# Reading a minibinder interface on a tRNA methyltransferase

The surface covered by the binder was a largely helical patch on a tRNA methyltransferase from Bacillales, possibly a single domain of the enzyme. Both ends of the target chain and a stretch between them contributed aromatic and aliphatic side chains, bordered by polar ones.

Target sequence: MKIFENIINHKVSTITTEELLKYAKQFQISINQTQAKQIANYLRGKQVNIFQDSERSKIIKEIAKIAGPDTAREVNKLFMQFTK

Starting 93-residue minibinder: DEEEELELTLAQFRAMIQLFFDLFREFLRIIRRRRESGEEVDEEEIREAYREFLRAFRQFLRNSRNEREYRRVFDLEDIEERFRELFEEVLNQ

Computed backbone of the complex, before any changes:
């Protein structure tokens, strides 16, 4: 049972635009409000599992489409802090 | 291996600490909500989840290439003790 993984996945699937902007600022990742809204809308309500490689890759690819490859690379580095 | 390519800045490291606290508070909120609803709480499952959290936090610390410098800025032992205090407070309620 991986309760803590479920907590992380739940946070990803419920992240608000405001929360995403707050974390982006704290992590010094370039995301503007329009991009943050698009990313949050993509994630909201999905049962994402960032601990599965294929699901994580889909998320990162979508972030790259919305906010560019550099931003996606930075977000992936943060996911890797938990998945290693 | 170039350490700078994989290294978090000090600001990013601080942000990770805050994120671990945010996630931990969410974990504690779930436990409290289960108890308030009269739901059975499997203590061993909860303790295993806590061990998972600590393993992830400790792994994050070990992956930080300048951990020694970060220990001078952050009292990392106090942070882990804070997690333990909060966890045991919830278990004892």

All structures and outcomes described here were computed, and none was measured by experiment.

At the start, binder helix 2 lay across target I7, I8, Y23, F27 and F82, while helix 3 covered target I3 and F4. Each variant was compared with the parent sequence, meaning the best design up to that point. Substitutions always refer to the binder.

## 1. A15M

Binder A15, in helix 2, rested against target Q26 and F27. Checked in silico, A15M looked like a major downgrade. No reliable binding pose emerged, which suggested that the close approach of the two helices left too little room for methionine.

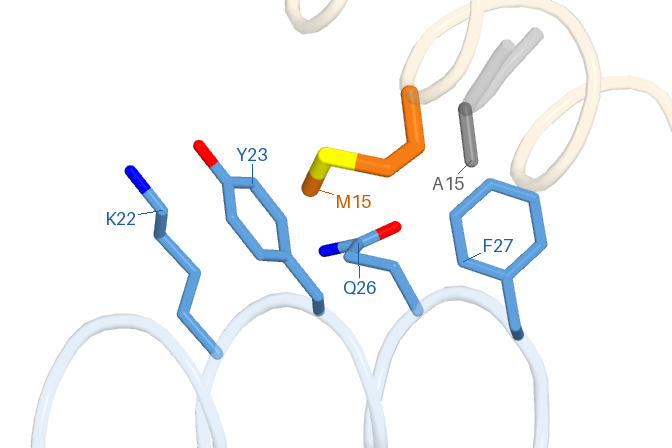
A15M is shown near target K22, Y23, Q26 and F27, with the old side chain gray, the new one orange and target residues blue. Throughout, dashed lines are the polar contacts of just the one model drawn; the text follows the consensus of the predictions, so the two can differ.

## 2. T9V

Binder T9, in the loop before helix 2, only grazed target Q28. The T9V mutant was a step backward in the predictions. Valine made no lasting target contact, and nearby binder Q12 stopped lying against target F27. Valine resembles threonine in shape but lacks its hydroxyl, which may have stabilized the start of the helix.

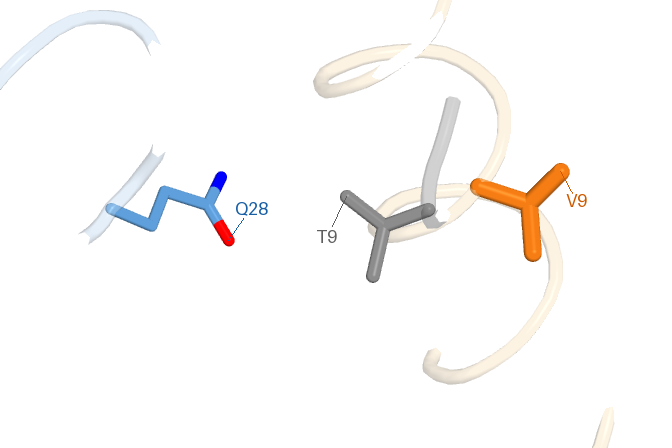
T9V is shown with target Q28.

## 3. T9L

The same threonine, with its faint contact to target Q28, was next replaced by leucine. T9L was predicted to make the design bind worse. Leucine also found no stable partner, and binder Q12 lost both its packing and its hydrogen bond with target F27. Both nonpolar replacements were thus consistent with a structural role for the hydroxyl.

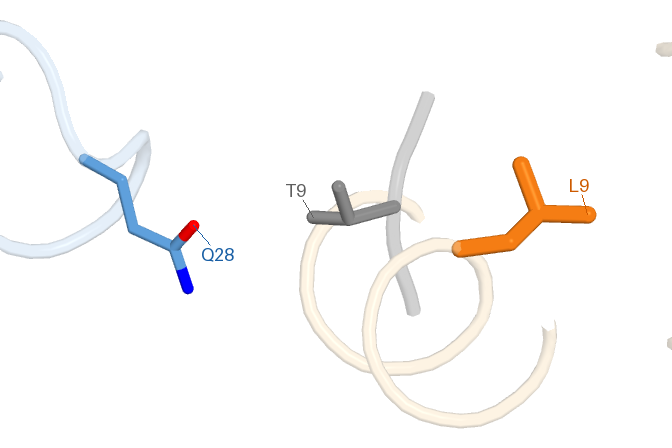
T9L is shown with target Q28.

## 4. M16N

Binder M16, in helix 2, reached target F27, Q81 and F82. The M16N substitution severely compromised predicted affinity. Asparagine still touched target F27 and formed a hydrogen bond to Q81, but no longer reached F82. A short amide was probably a poor replacement for a flexible, nonpolar chain between aromatic rings.

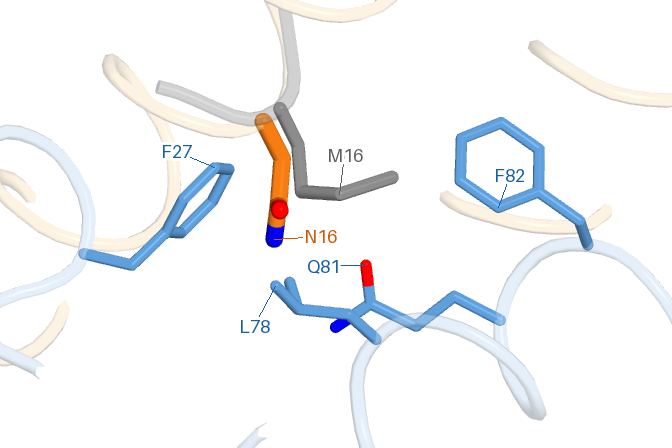
M16N is shown among target F27, L78, Q81 and F82.

## 5. L19W

Binder L19, in helix 2, nestled against target Y23, F27 and F82. In silico, L19W looked like a wash, and it was not kept. Tryptophan retained target Y23 and F82 but exchanged F27 for I8, while binder F20 and L23 lost touch with target F82. The larger ring apparently redistributed the packing without improving it.

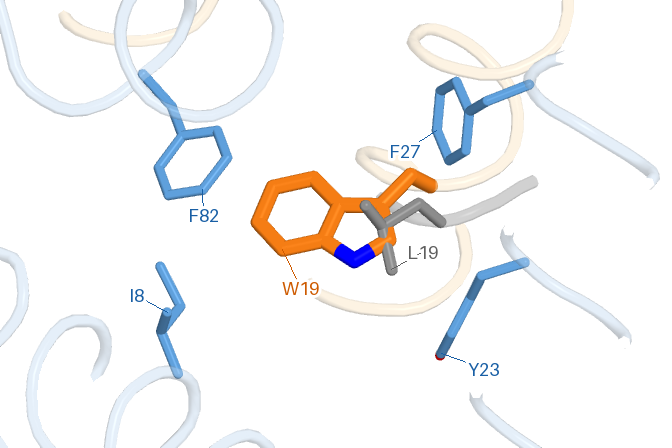
L19W is shown among target I8, Y23, F27 and F82.

## 6. D22E/F60L

Binder D22, in helix 2, hydrogen-bonded to target Y23, while F60, in helix 3, brushed target Q81. The D22E/F60L mutant came out about level with the parent sequence in the modelling and was set aside. Glutamate kept the hydrogen bond and added a salt bridge to target K22, and leucine settled against target Q81. Losses elsewhere, including binder L23 against target F4 and I8, may have offset these gains.

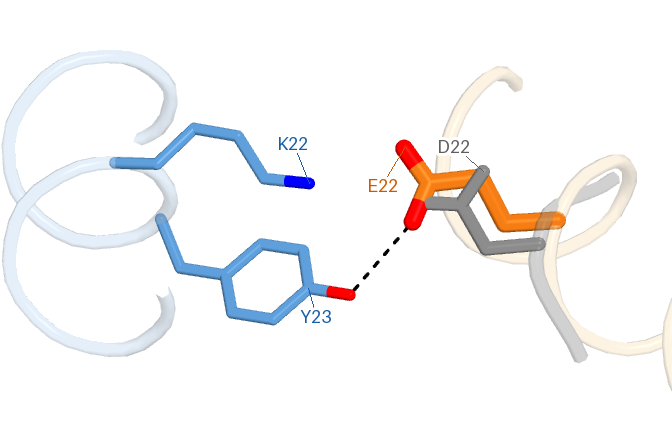
The D22E substitution is shown with target K22 and Y23.

## 7. A11I/L23I

In helix 2, binder A11 lightly touched target Q26 and Q28, and L23 contacted target F4, I8 and F82. A11I/L23I made no appreciable difference to predicted binding, so the parent sequence stayed. Binder I11 leaned on target Q28, and I23 kept leucine's partners, but binder D22 lost its hydrogen bond to target Y23. The pair could have concealed opposing effects.

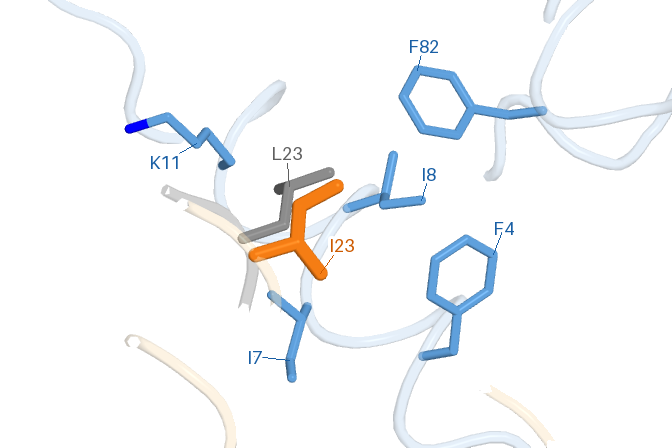
The L23I substitution is shown among target F4, I7, I8, K11 and F82.

## 8. E52Y

Binder E52, in helix 3, lay against target K2 and hydrogen-bonded to the backbone of target F4. The E52Y substitution reduced predicted affinity. Tyrosine touched only target M1. The carboxylate had probably suited the exposed backbone NH groups near the start of the target helix better than a bulky ring did.

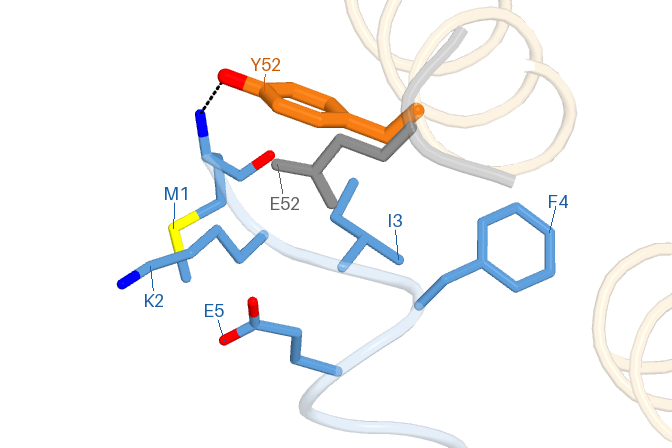
E52Y is shown beside target M1, K2, I3, F4 and E5.

## 9. F60N

Binder F60, which had only a marginal contact with target Q81, was changed to asparagine. Checked computationally, F60N looked like a major upgrade, and it became the parent sequence.

Asparagine hydrogen-bonded to target Q81. Farther away, binder D22 formed a salt bridge with target K22, and binder E26 and I30 engaged target H10, although some contacts, such as binder L23 with target F4, disappeared. An amide plausibly suited this polar edge better than a phenyl ring, and the distant changes suggested that the whole binder had settled differently.

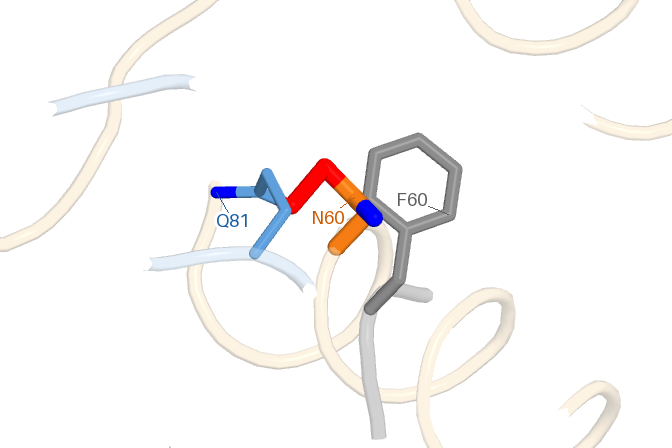
F60N is shown with target Q81.

## 10. A56G

Binder A56, in helix 3, sat just within reach of target F4, Q81 and F82. The A56G mutant was a long step backward in the predictions. Glycine held no consistent target contact. Binder L6 and L8 gained contacts with target Q81, but binder I30 and I31 lost theirs around target I3, I7 and H10. Removing the methyl group may have left a gap and loosened helix 3.

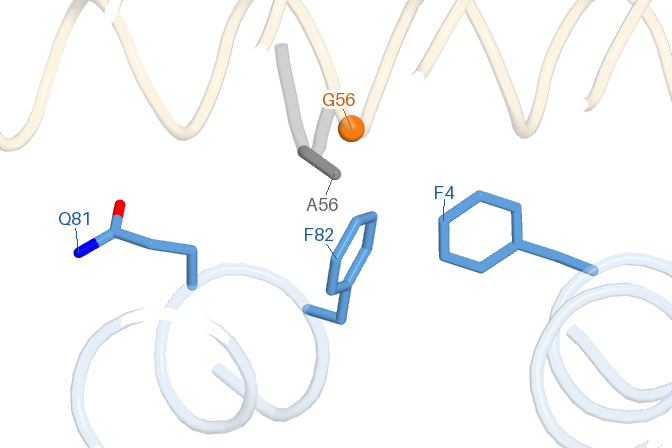
A56G is shown near target F4, Q81 and F82.

## 11. A11I

A11I was now tested alone, at the binder position that skimmed target Q26 and Q28. It was predicted to weaken binding. Isoleucine again met target Q28, as did binder L8, so the contacts did not explain the decline. The neutral result in variant 7 had involved both a second substitution and a different parent sequence.

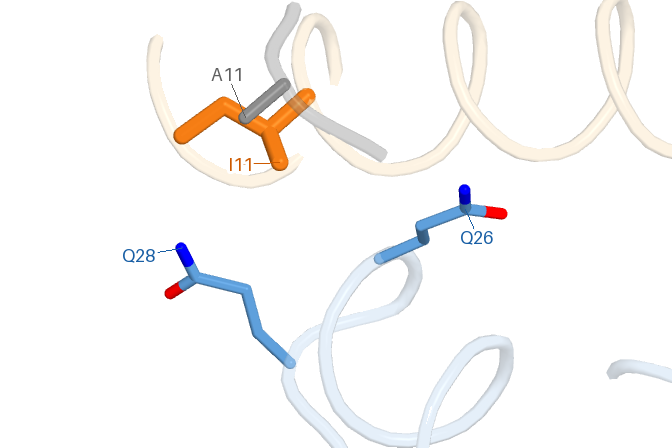
A11I is shown with target Q26 and Q28.

## 12. L19M/N60A

Binder L19 contacted target Y23, F27 and F82, and N60 hydrogen-bonded to target Q81. Together, L19M/N60A sharply lowered predicted affinity. Methionine kept leucine's partners, whereas alanine could form no side-chain hydrogen bond and scarcely reached target Q81. Binder I30, I31 and A49 also lost contacts. Removal of the amide was a plausible cause, but a cost from methionine could not be excluded.

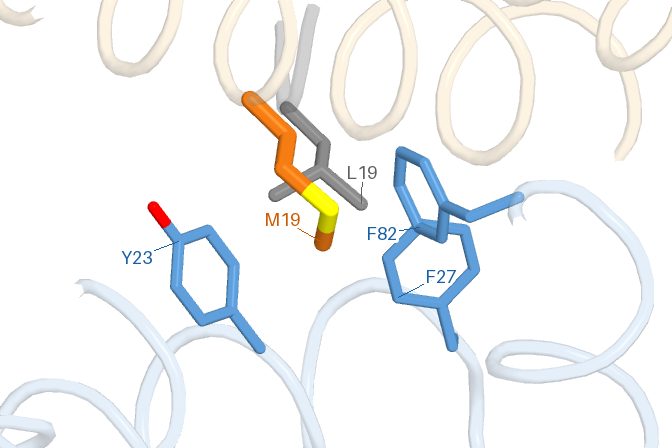
The L19M substitution is shown among target Y23, F27 and F82.

## 13. F20L/L23I

In helix 2, binder F20 touched target F82, and L23 now touched target I8, K11 and F82. In silico, F20L/L23I looked like a severe downgrade. Binder L20 still reached target F82, but I23 did not, and binder E26 lost its contacts with target I7 and H10. Reshaping these neighbors together may have spoiled the fit around target F82. Since L23I had been tolerated in variant 7, it could not simply be blamed.

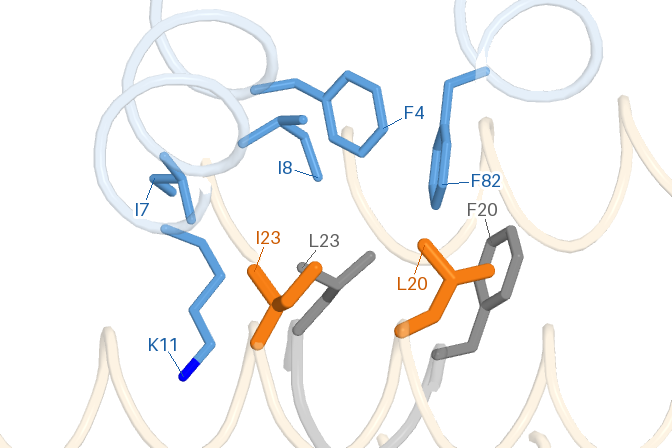
F20L and L23I are shown among target F4, I7, I8, K11 and F82.

## 14. D22P/A49V

Binder D22 made a salt bridge to target K22 and a hydrogen bond to target Y23, while A49, in helix 3, faced target I3 and F4. The D22P/A49V mutant fared far worse in the modelling, which yielded no trustworthy pose. Proline removed the carboxylate and probably disrupted helix 2, while valine may have crowded a tight contact. Either could have been responsible.

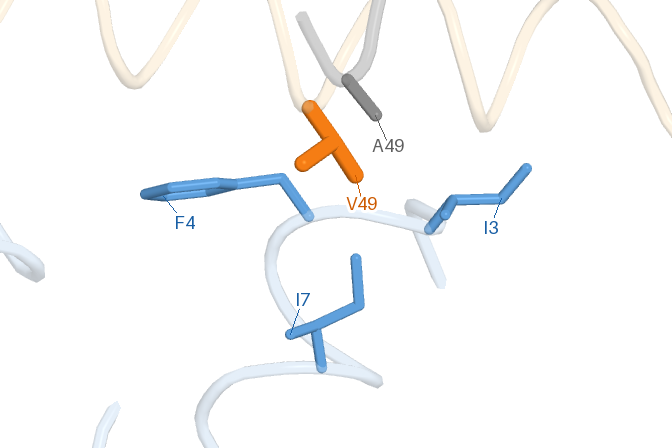
A49V is shown near target I3, F4 and I7, with the variant superimposed on the parent's pose.

## 15. L23E

Binder L23 lay among target I8, K11 and F82. L23E was predicted to make the design bind much worse, and the complex could not be modelled with confidence. Despite the nearby lysine, burying a carboxylate against isoleucine and phenylalanine probably cost too much in lost hydration.

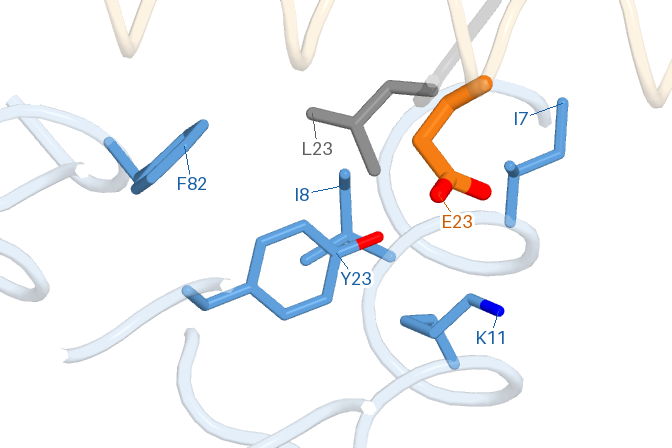
L23E is shown among target I7, I8, K11, Y23 and F82.

## 16. E48Q/A56V

In helix 3, binder E48 had no persistent target contact, and A56 only skirted target F4, Q81 and F82. The E48Q/A56V substitutions boosted predicted affinity, and both entered the parent sequence.

Binder Q48 remained uninvolved, while V56 fitted against target F82. Binder L6 also engaged target M80 and Q81, and the backbone of binder E7 hydrogen-bonded to target K77. Better filling of the space beside target F82 would agree with the poor result for glycine, but neither substitution was tested alone.

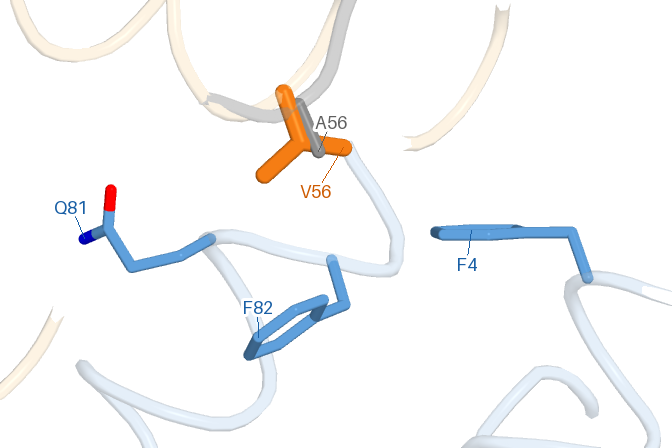
The A56V substitution is shown near target F4, Q81 and F82.

## 17. M16F/F74V

Binder M16 contacted target F27, Q81 and F82, whereas binder F74, in a loop, had no regular target partner. Checked in silico, M16F/F74V looked like a large downgrade. Binder F16 kept target F27 and Q81 but touched L78 in place of F82, and V74 stayed off the interface. The rigid ring may have fitted less well than methionine, or the smaller loop residue may have disturbed the binder's own fold.

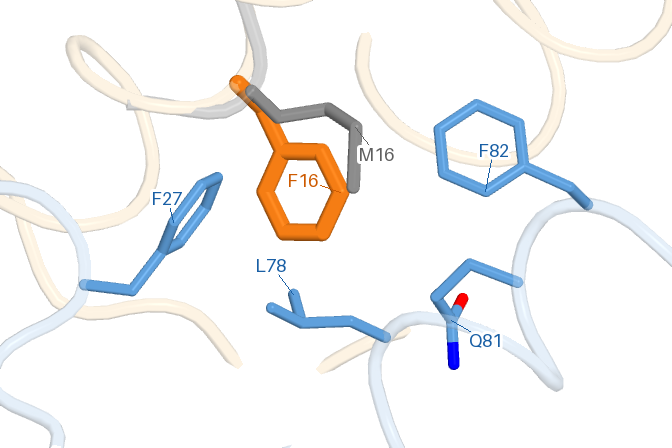
The M16F substitution is shown among target F27, L78, Q81 and F82.

## 18. N60S

In the current parent sequence, binder N60 made only slight contact with target Q81. The N60S mutant was a big step backward in the predictions. Serine touched target Q81 just as lightly, and binder I30 lost target H10. The local contacts did not account for so large a change, which cautioned against attributing asparagine's value solely to its earlier hydrogen bond.

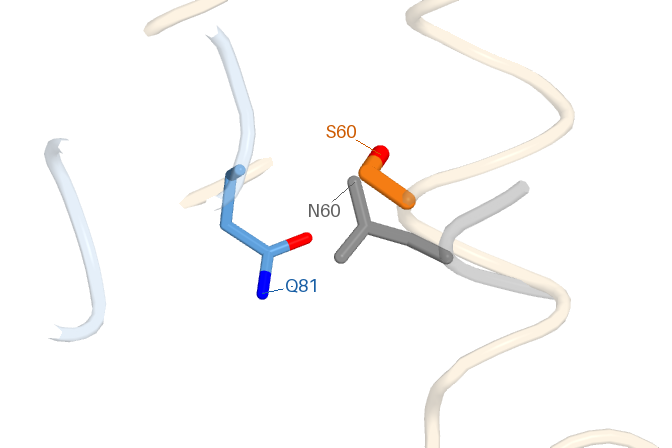
N60S is shown with target Q81.

## The resulting design

The best design was variant 16, carrying E48Q/A56V/F60N. Its interface was modelled with confidence, and its predicted binding was far better than that of the starting design.

Final sequence: DEEEELELTLAQFRAMIQLFFDLFREFLRIIRRRRESGEEVDEEEIRQAYREFLRVFRQNLRNSRNEREYRRVFDLEDIEERFRELFEEVLNQ

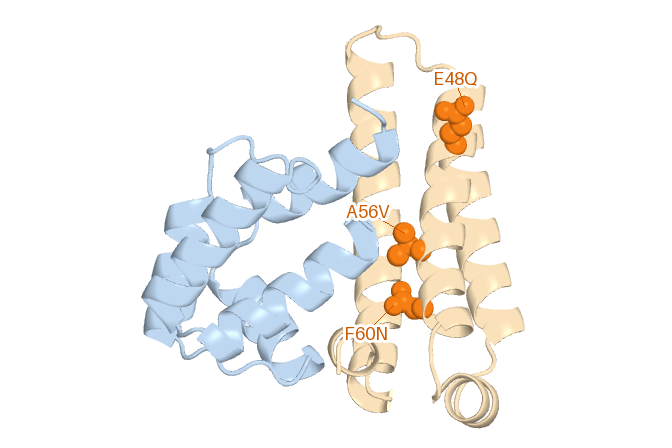
The whole final complex is shown with the target pale blue, the binder pale orange and the side chains of E48Q, A56V and F60N as orange spheres.

## What the predictions favored at this surface

The predictions favored a nonpolar center on binder helix 2, with M16, L19, F20 and L23 covering target I8, Y23, F27 and F82. Binder F27, I30, I31, A49 and F53 extended that cover over target I3, F4 and I7. Binder position 15 appeared to need a small side chain and position 16 a flexible, nonpolar one. Position 19 tolerated tryptophan without benefit, while position 56 did best with valine, tested alongside E48Q.

Around that center, the models favored particular polar residues. Binder N60 gave the clearest gain from a single substitution, and serine could not stand in for it. Binder T9 and E52 were worth keeping. In the final model, binder Q12 hydrogen-bonded to target E74, K77 and the backbone of F27, while binder D22 and E26 paired with target K22 and K11, respectively.

The changes to avoid on the binder, by these predictions, were bulk at position 15, a short polar group at 16, a negative charge at 23, glycine at 56 and probably proline within helix 2. Larger or more nonpolar residues at peripheral positions 9, 11 and 52 brought no predicted gain, even when they made a new contact.